The target was a Rieske domain-containing protein from Bacteroidota: MKRKEFIKKFAYGGSVLLTAPAIFSACSSSDDDYVPEDPNVPGNDVTIDLSSSTYADLGTVGGFVYAGNIMIFRTSESTYLALSKICTHQGCTVAYVHADGDVVCPCHSSRFTTGGAVVNGPATASLKTYSVQKNGNILTIS

The starting design was a minibinder of 70 residues: SLERRIEREVRRFSRKVKRKYRRENPKEPDYKSVEYSLMPDKNGNLLLFVRIIAKSGREYPVQYTRIPLQ

In silico complex, binder last:
């Protein structure tokens, strides 16, 4: 079972060796700087229905979901933000860590602000930002 | 030992994530891959990430937990 190999790699020591095998391999496309596809096309806004079970994690402050290549995340009771989910280093999928206030890429430990600016590398380019408009239970991402 | 505690937390959280995935995706209960990574947080504790790719190729939102190291 492949999970045994994973656990063996990460069970070593109190200090985790994160430099080598942060093995979120982004679908085999990770040779050079990854240029994310832009999902935001004029006239093709992304919509999120907050009442849908698909997006239930947005019901909690600190939750996040993916819609296409966009991560939508909730930083407070009234605030939803949207960034590209595609890390600018090698295209791994980012996550929002609410307690730290950062968006992180688990593959090589890049960190970004909630506005997408780089906090630390190896990524050097910001994540694309999107506007979020809430109307009732509908978020419109543009 | 710290190593054994980390192993226990990885196993426990991975099962929790797999159960959550199956509960939320009853029409697609199998997955193509399950991947894990660890990184330090800002306070020296450990972040554990679990990524599930559905059989269809759809990426389930990455799940994470914090493992205290003190």

The site centred on the target's strands, where F64, V65, Y66, A95, V97 and V104 offered a largely hydrophobic surface to binder residues M39, L47, F49, P61, V62 and Y64. Around it, binder K20, K42, E59 and R66 formed salt bridges with target D57, D102, K85 and D100, respectively. All structures and binding effects were computed rather than measured, with a model scoring each interface.

The first candidate carried Y36R, in the binder's first strand, where the tyrosine only grazed target F10. The substitution was predicted to be tolerated, without gain, and the starting design remained the running best. The pose shifted and the arginine found no steady partner, so one marginal side chain had probably replaced another.

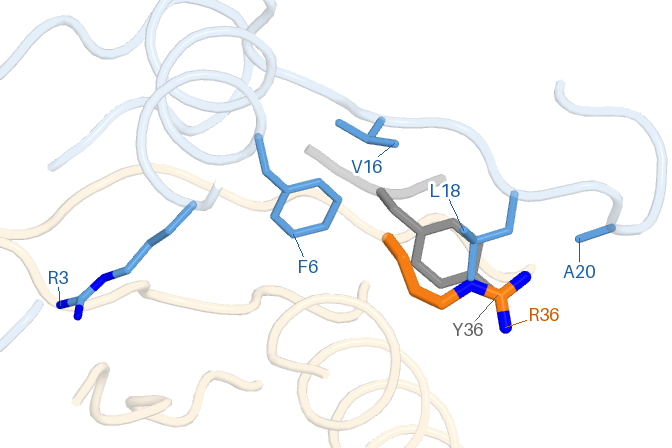
Y36R, with the old side chain in gray, the new one in orange, and target R3, F6, V16, L18 and A20 in blue. Here and below, any dashes link polar atoms that lie close in one sampled model; the text follows the consensus of the predictions, so the two can differ.

V50I enlarged a second-strand valine that had no lasting contact with the target. By the score it was level with the running best, and it was not kept. Isoleucine made no steady contact either. In the shifted pose, binder Y64 lost its hydrogen bond to the backbone of target H98, at no evident net cost.

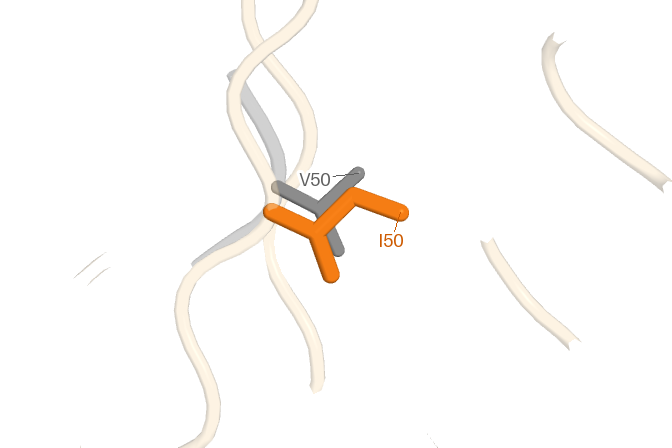
V50I, with no target residue near enough to be drawn.

Near the binder's C-terminus, L69F replaced a loop leucine that did not engage the target. This was expected neither to help nor to hurt, so leucine stayed. The phenylalanine lay against target R3 and hydrogen-bonded to it through its backbone, but contacts at a presumably mobile chain end may have been worth little.

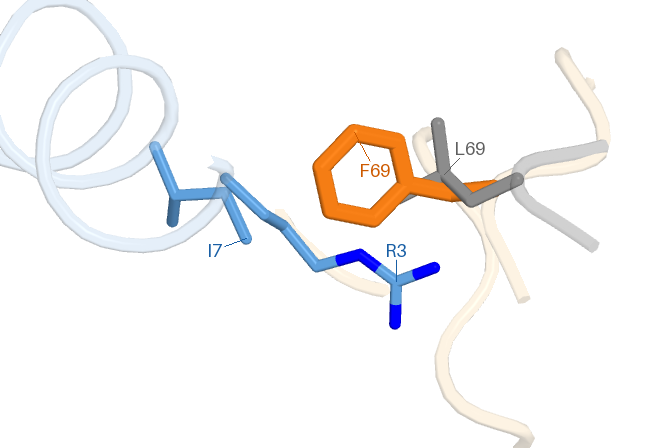
L69F beside target R3 and I7, with the old binder laid onto the new pose.

In the binder's helix, V10I altered a valine that had no stable target partner. Predicted binding was about the same, and the substitution was dropped. Isoleucine also lacked a partner, although the pose moved enough for binder E35 to meet target L17 and binder M39 to meet target R111.

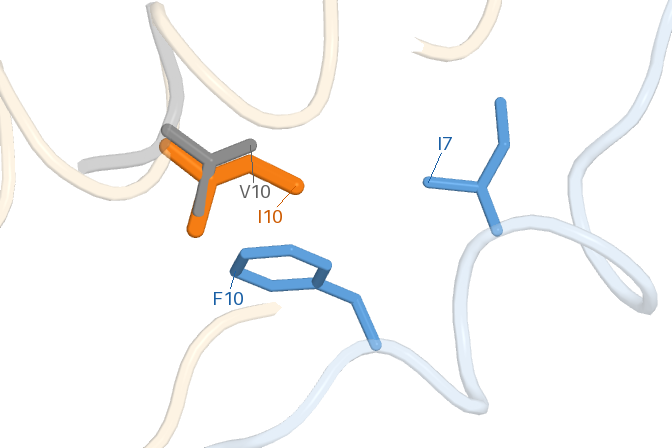
V10I near target I7 and F10, with the old binder superimposed on the new pose.

P40Y changed a first-strand proline whose backbone hydrogen-bonded to target R111. The candidate was expected to be a stronger binder and became the running best. Tyrosine kept the same bond, while the pose shifted and binder V62 lost touch with target A95. These contacts did not explain the gain; possibly the strand settled better without the constraint of the proline ring.

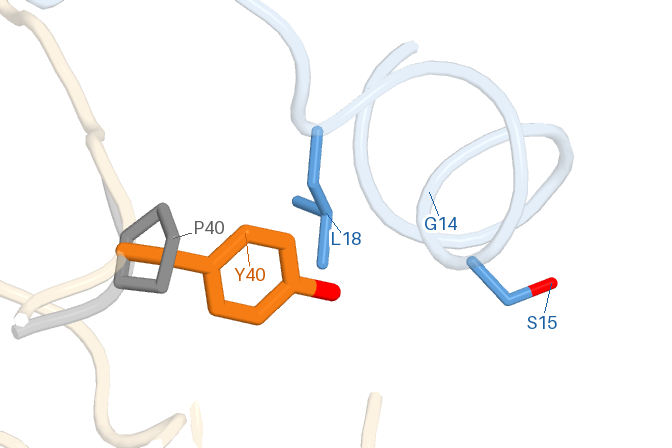
P40Y with target G14, S15 and L18.

On that background, L38S put a small polar residue in the first strand, where leucine made only glancing contact with target F10 and P106. It was superior by the score and was carried forward with P40Y. Serine rested against target F6 and formed a backbone-to-backbone hydrogen bond with target A22. The smaller side chain plausibly let the two main chains approach each other.

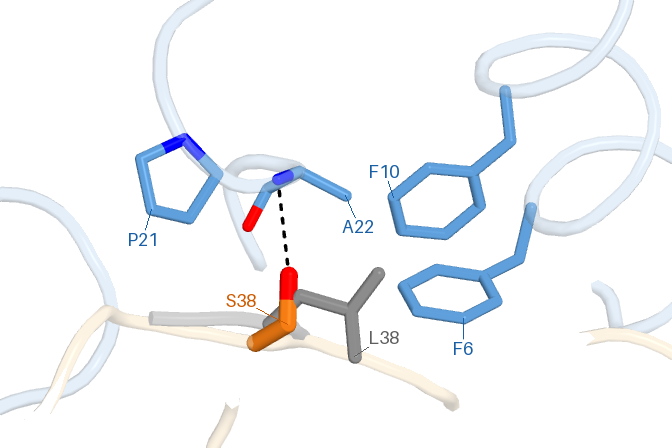
L38S among target F6, F10, P21 and A22.

Y64M removed a third-strand tyrosine that lay against target F64 and V97 and hydrogen-bonded to the backbone of target H98. The change was predicted to be damaging and was discarded. Of those partners, methionine retained only V97. A flexible thioether apparently could not replace a residue that supplied both an aromatic face and a hydroxyl.

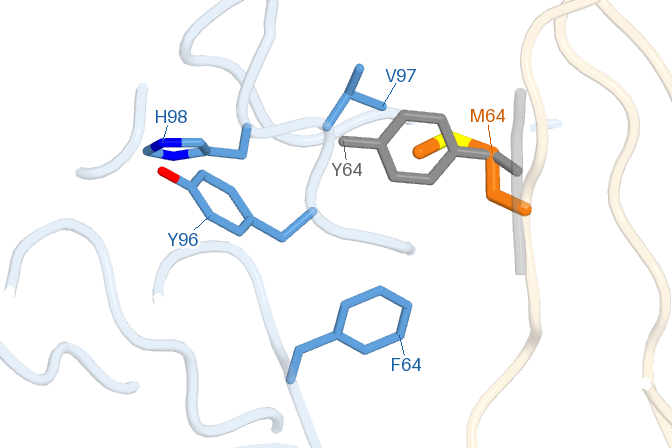
Binder Y64M with target F64, Y96, V97 and H98.

S14W placed tryptophan at a helix position where serine had no steady target contact. This candidate was expected to be a weaker binder, so serine remained. Tryptophan gained no contact, and in the altered pose binder E35 parted from target F24. Its bulk may have disturbed the fit indirectly, though the contacts gave no firm explanation.

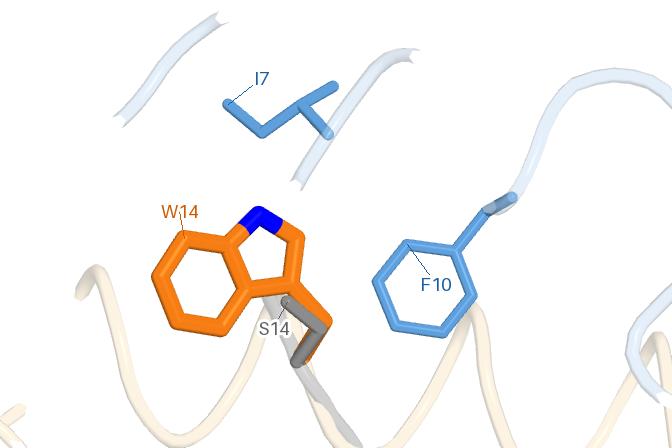
S14W near target I7 and F10, with the old binder laid onto the new pose.

S38V returned to the first-strand serine that touched target F6 and shared a backbone hydrogen bond with target A22. It was far inferior by the score and was rejected. Valine met target F10 instead, the A22 bond disappeared, and binder Y64 lost its bond to target H98. Leucine had also lacked the A22 bond, suggesting that larger, hydrophobic side chains here favored a less suitable pose.

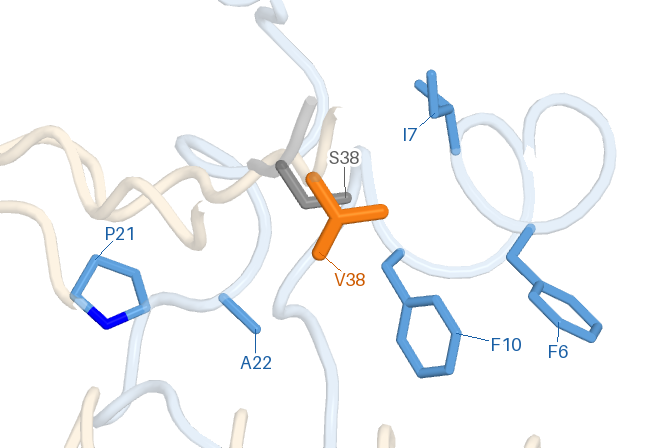
S38V with target F6, I7, F10, P21 and A22.

Y36L replaced the first-strand tyrosine, which by now leaned on target R3 and F6. The substitution was expected to hurt and was not adopted. Leucine reached target F10 and L18 and made a backbone hydrogen bond with target V16, but binder P61 came away from target F64 and V65. Since arginine had been tolerated here in an earlier pose, the cost probably lay in this rearrangement more than in a strict need for tyrosine.

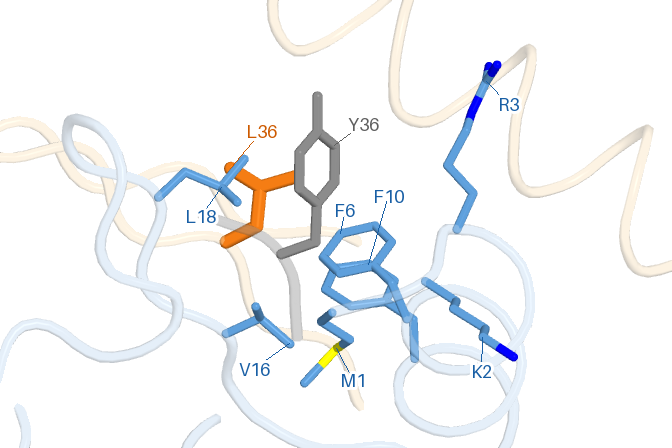
Y36L amid target residues including R3, F6, F10, V16 and L18.

In the loop before the binder's third strand, V62I added one carbon to a valine that touched target Y66. The candidate was expected to be a much stronger binder and became the running best. Isoleucine kept that contact and also reached target F64, T93 and A95. It likely filled spare room on this mostly hydrophobic patch while preserving valine's branched shape.

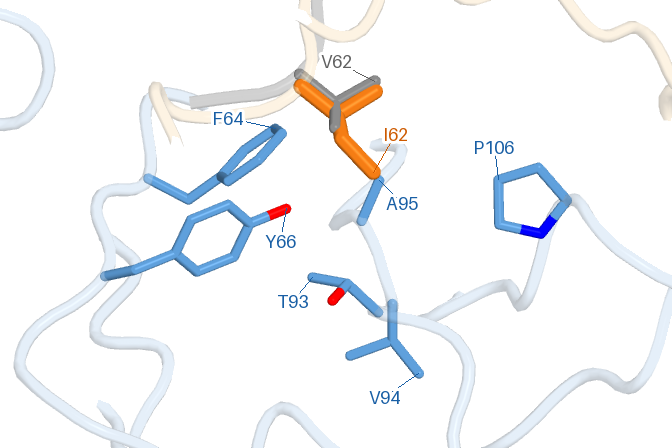
V62I with target F64, Y66, T93, V94, A95 and P106.

N43K introduced a positive charge at a loop asparagine with no stable target partner. The score barely distinguished it from the running best, which stayed unchanged. Lysine formed no steady contact, presumably because it was too far from the target to pair its charge.

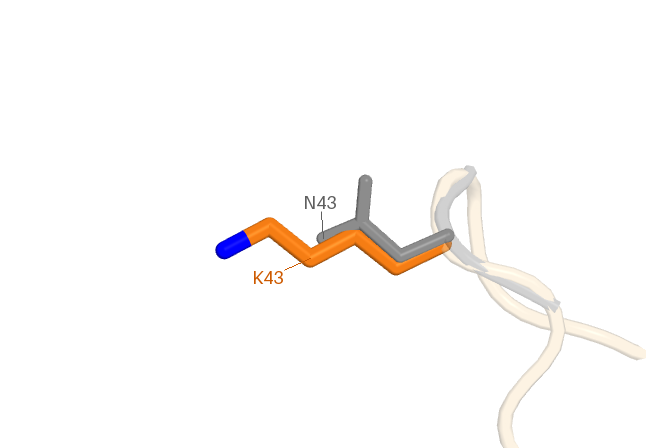
N43K, with no target residue within drawing distance.

S14T added a methyl group to the helix serine, which still did not engage the target. It was predicted to be tolerated but no better, and was left out. Threonine likewise had no lasting contact, while binder K42 no longer nestled against target D100. Together with the tryptophan result, this suggested room for a small side chain here.

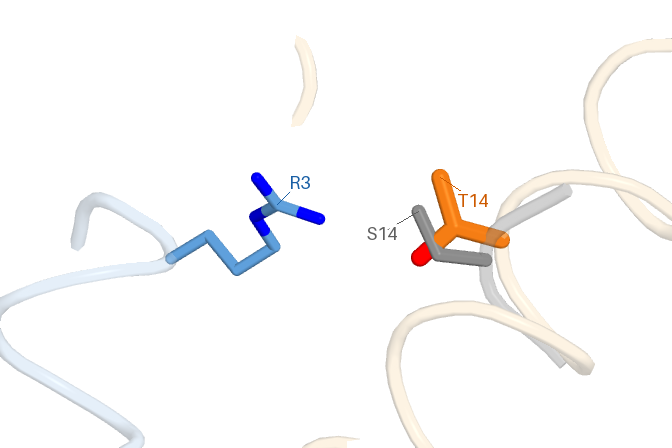
S14T near target R3.

In the second strand, R51N shortened an arginine that merely brushed target S28 and T93. The candidate was expected to bind about as well as the running best and did not replace it. Asparagine held no steady contact in the shifted pose, implying that the arginine's reach and charge had contributed little.

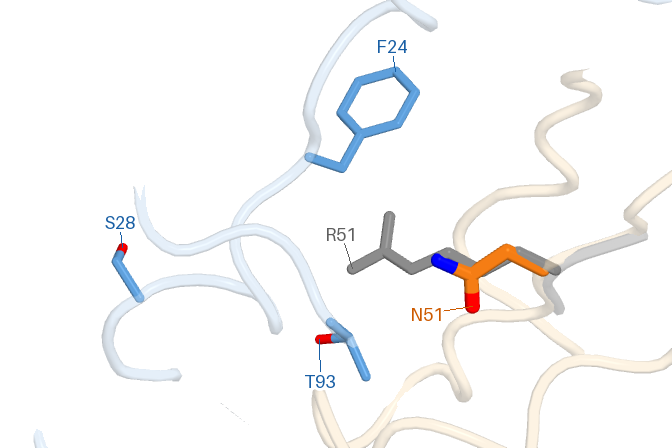
R51N with target F24, S28 and T93.

E7L exchanged a helix glutamate, which lay against target I7, for a hydrophobic residue. The predicted effect was neutral, and glutamate was retained. Leucine touched target R3, I7 and F24, and binder Y31 reached target A26. The added contacts did not explain the flat result, though this part of the target may have offered only loose packing.

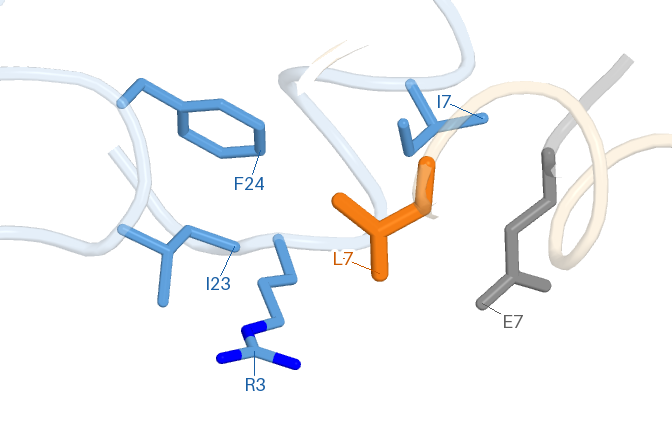
E7L beside target R3, I7, I23 and F24.

P61K replaced a loop proline that sat against target F64, V65 and Y66. It was predicted to be severely damaging and was discarded. Lysine kept the Y66 contact and formed a salt bridge with target D57, but lost the other two partners, and neighbouring binder I62 lost target F64 and A95. The rigid proline had probably both covered the patch and positioned the isoleucine, roles that a salt bridge could not fill.

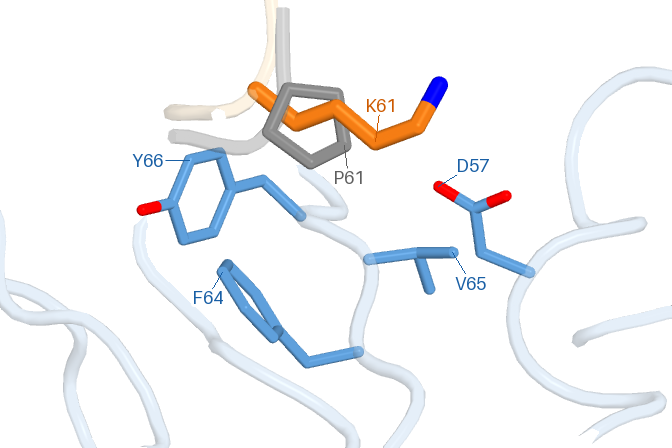
P61K with target D57, F64, V65 and Y66.

L48Y put a larger, aromatic residue in place of a second-strand leucine that contacted target F6. It was about equal by the score and was not taken forward. Tyrosine had no steady partner, and in the new pose binder E7 and L46 separated from target I7 and F10, respectively. These contacts with the target's N-terminal helix appeared dispensable.

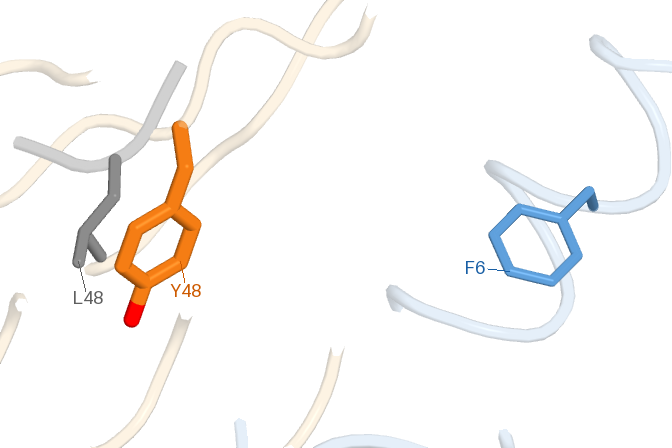
L48Y near target F6.

The best design overall combined L38S, P40Y and V62I and was expected to be a far stronger binder than the start, with a confidently predicted interface. Its sequence was: SLERRIEREVRRFSRKVKRKYRRENPKEPDYKSVEYSSMYDKNGNLLLFVRIIAKSGREYPIQYTRIPLQ

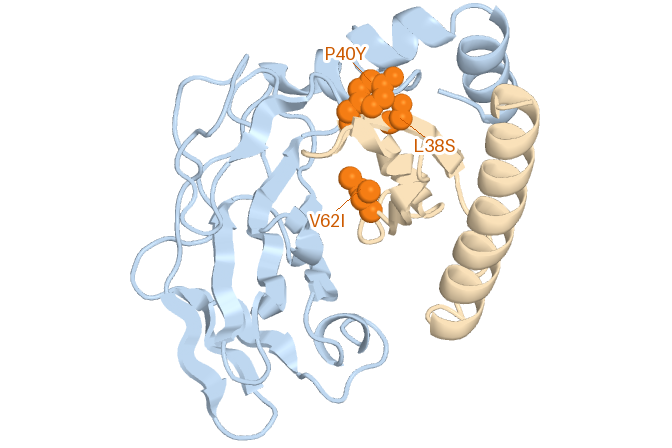
The whole final complex, with the target in pale blue, the binder in pale orange and the side chains that differ from the start as orange spheres.

The predictions favored, above all, a close hydrophobic fit over target F64, V65, Y66, A95 and V97. On the binder, that meant a rigid proline at 61, isoleucine rather than valine at 62, and a tyrosine at 64 able to hydrogen-bond to the backbone of target H98. Binder M39, L47 and F49 extended the cover across target V97, V104 and P106, and binder K20, E59 and R66 kept their salt bridges, although none of these was varied.

In the binder's first strand, the predictions preferred tyrosine to proline at 40 and a small serine at 38. The serine still touched target F6 in the final complex, but its bond to target A22 was no longer evident, leaving the reason for that preference uncertain. The choices to avoid were valine or leucine at 38, lysine at 61, methionine at 64, leucine at 36 and tryptophan at 14. Extra contacts with the target's N-terminal region brought no reliable predicted benefit, and the designs favored were those that kept the target's central hydrophobic patch covered.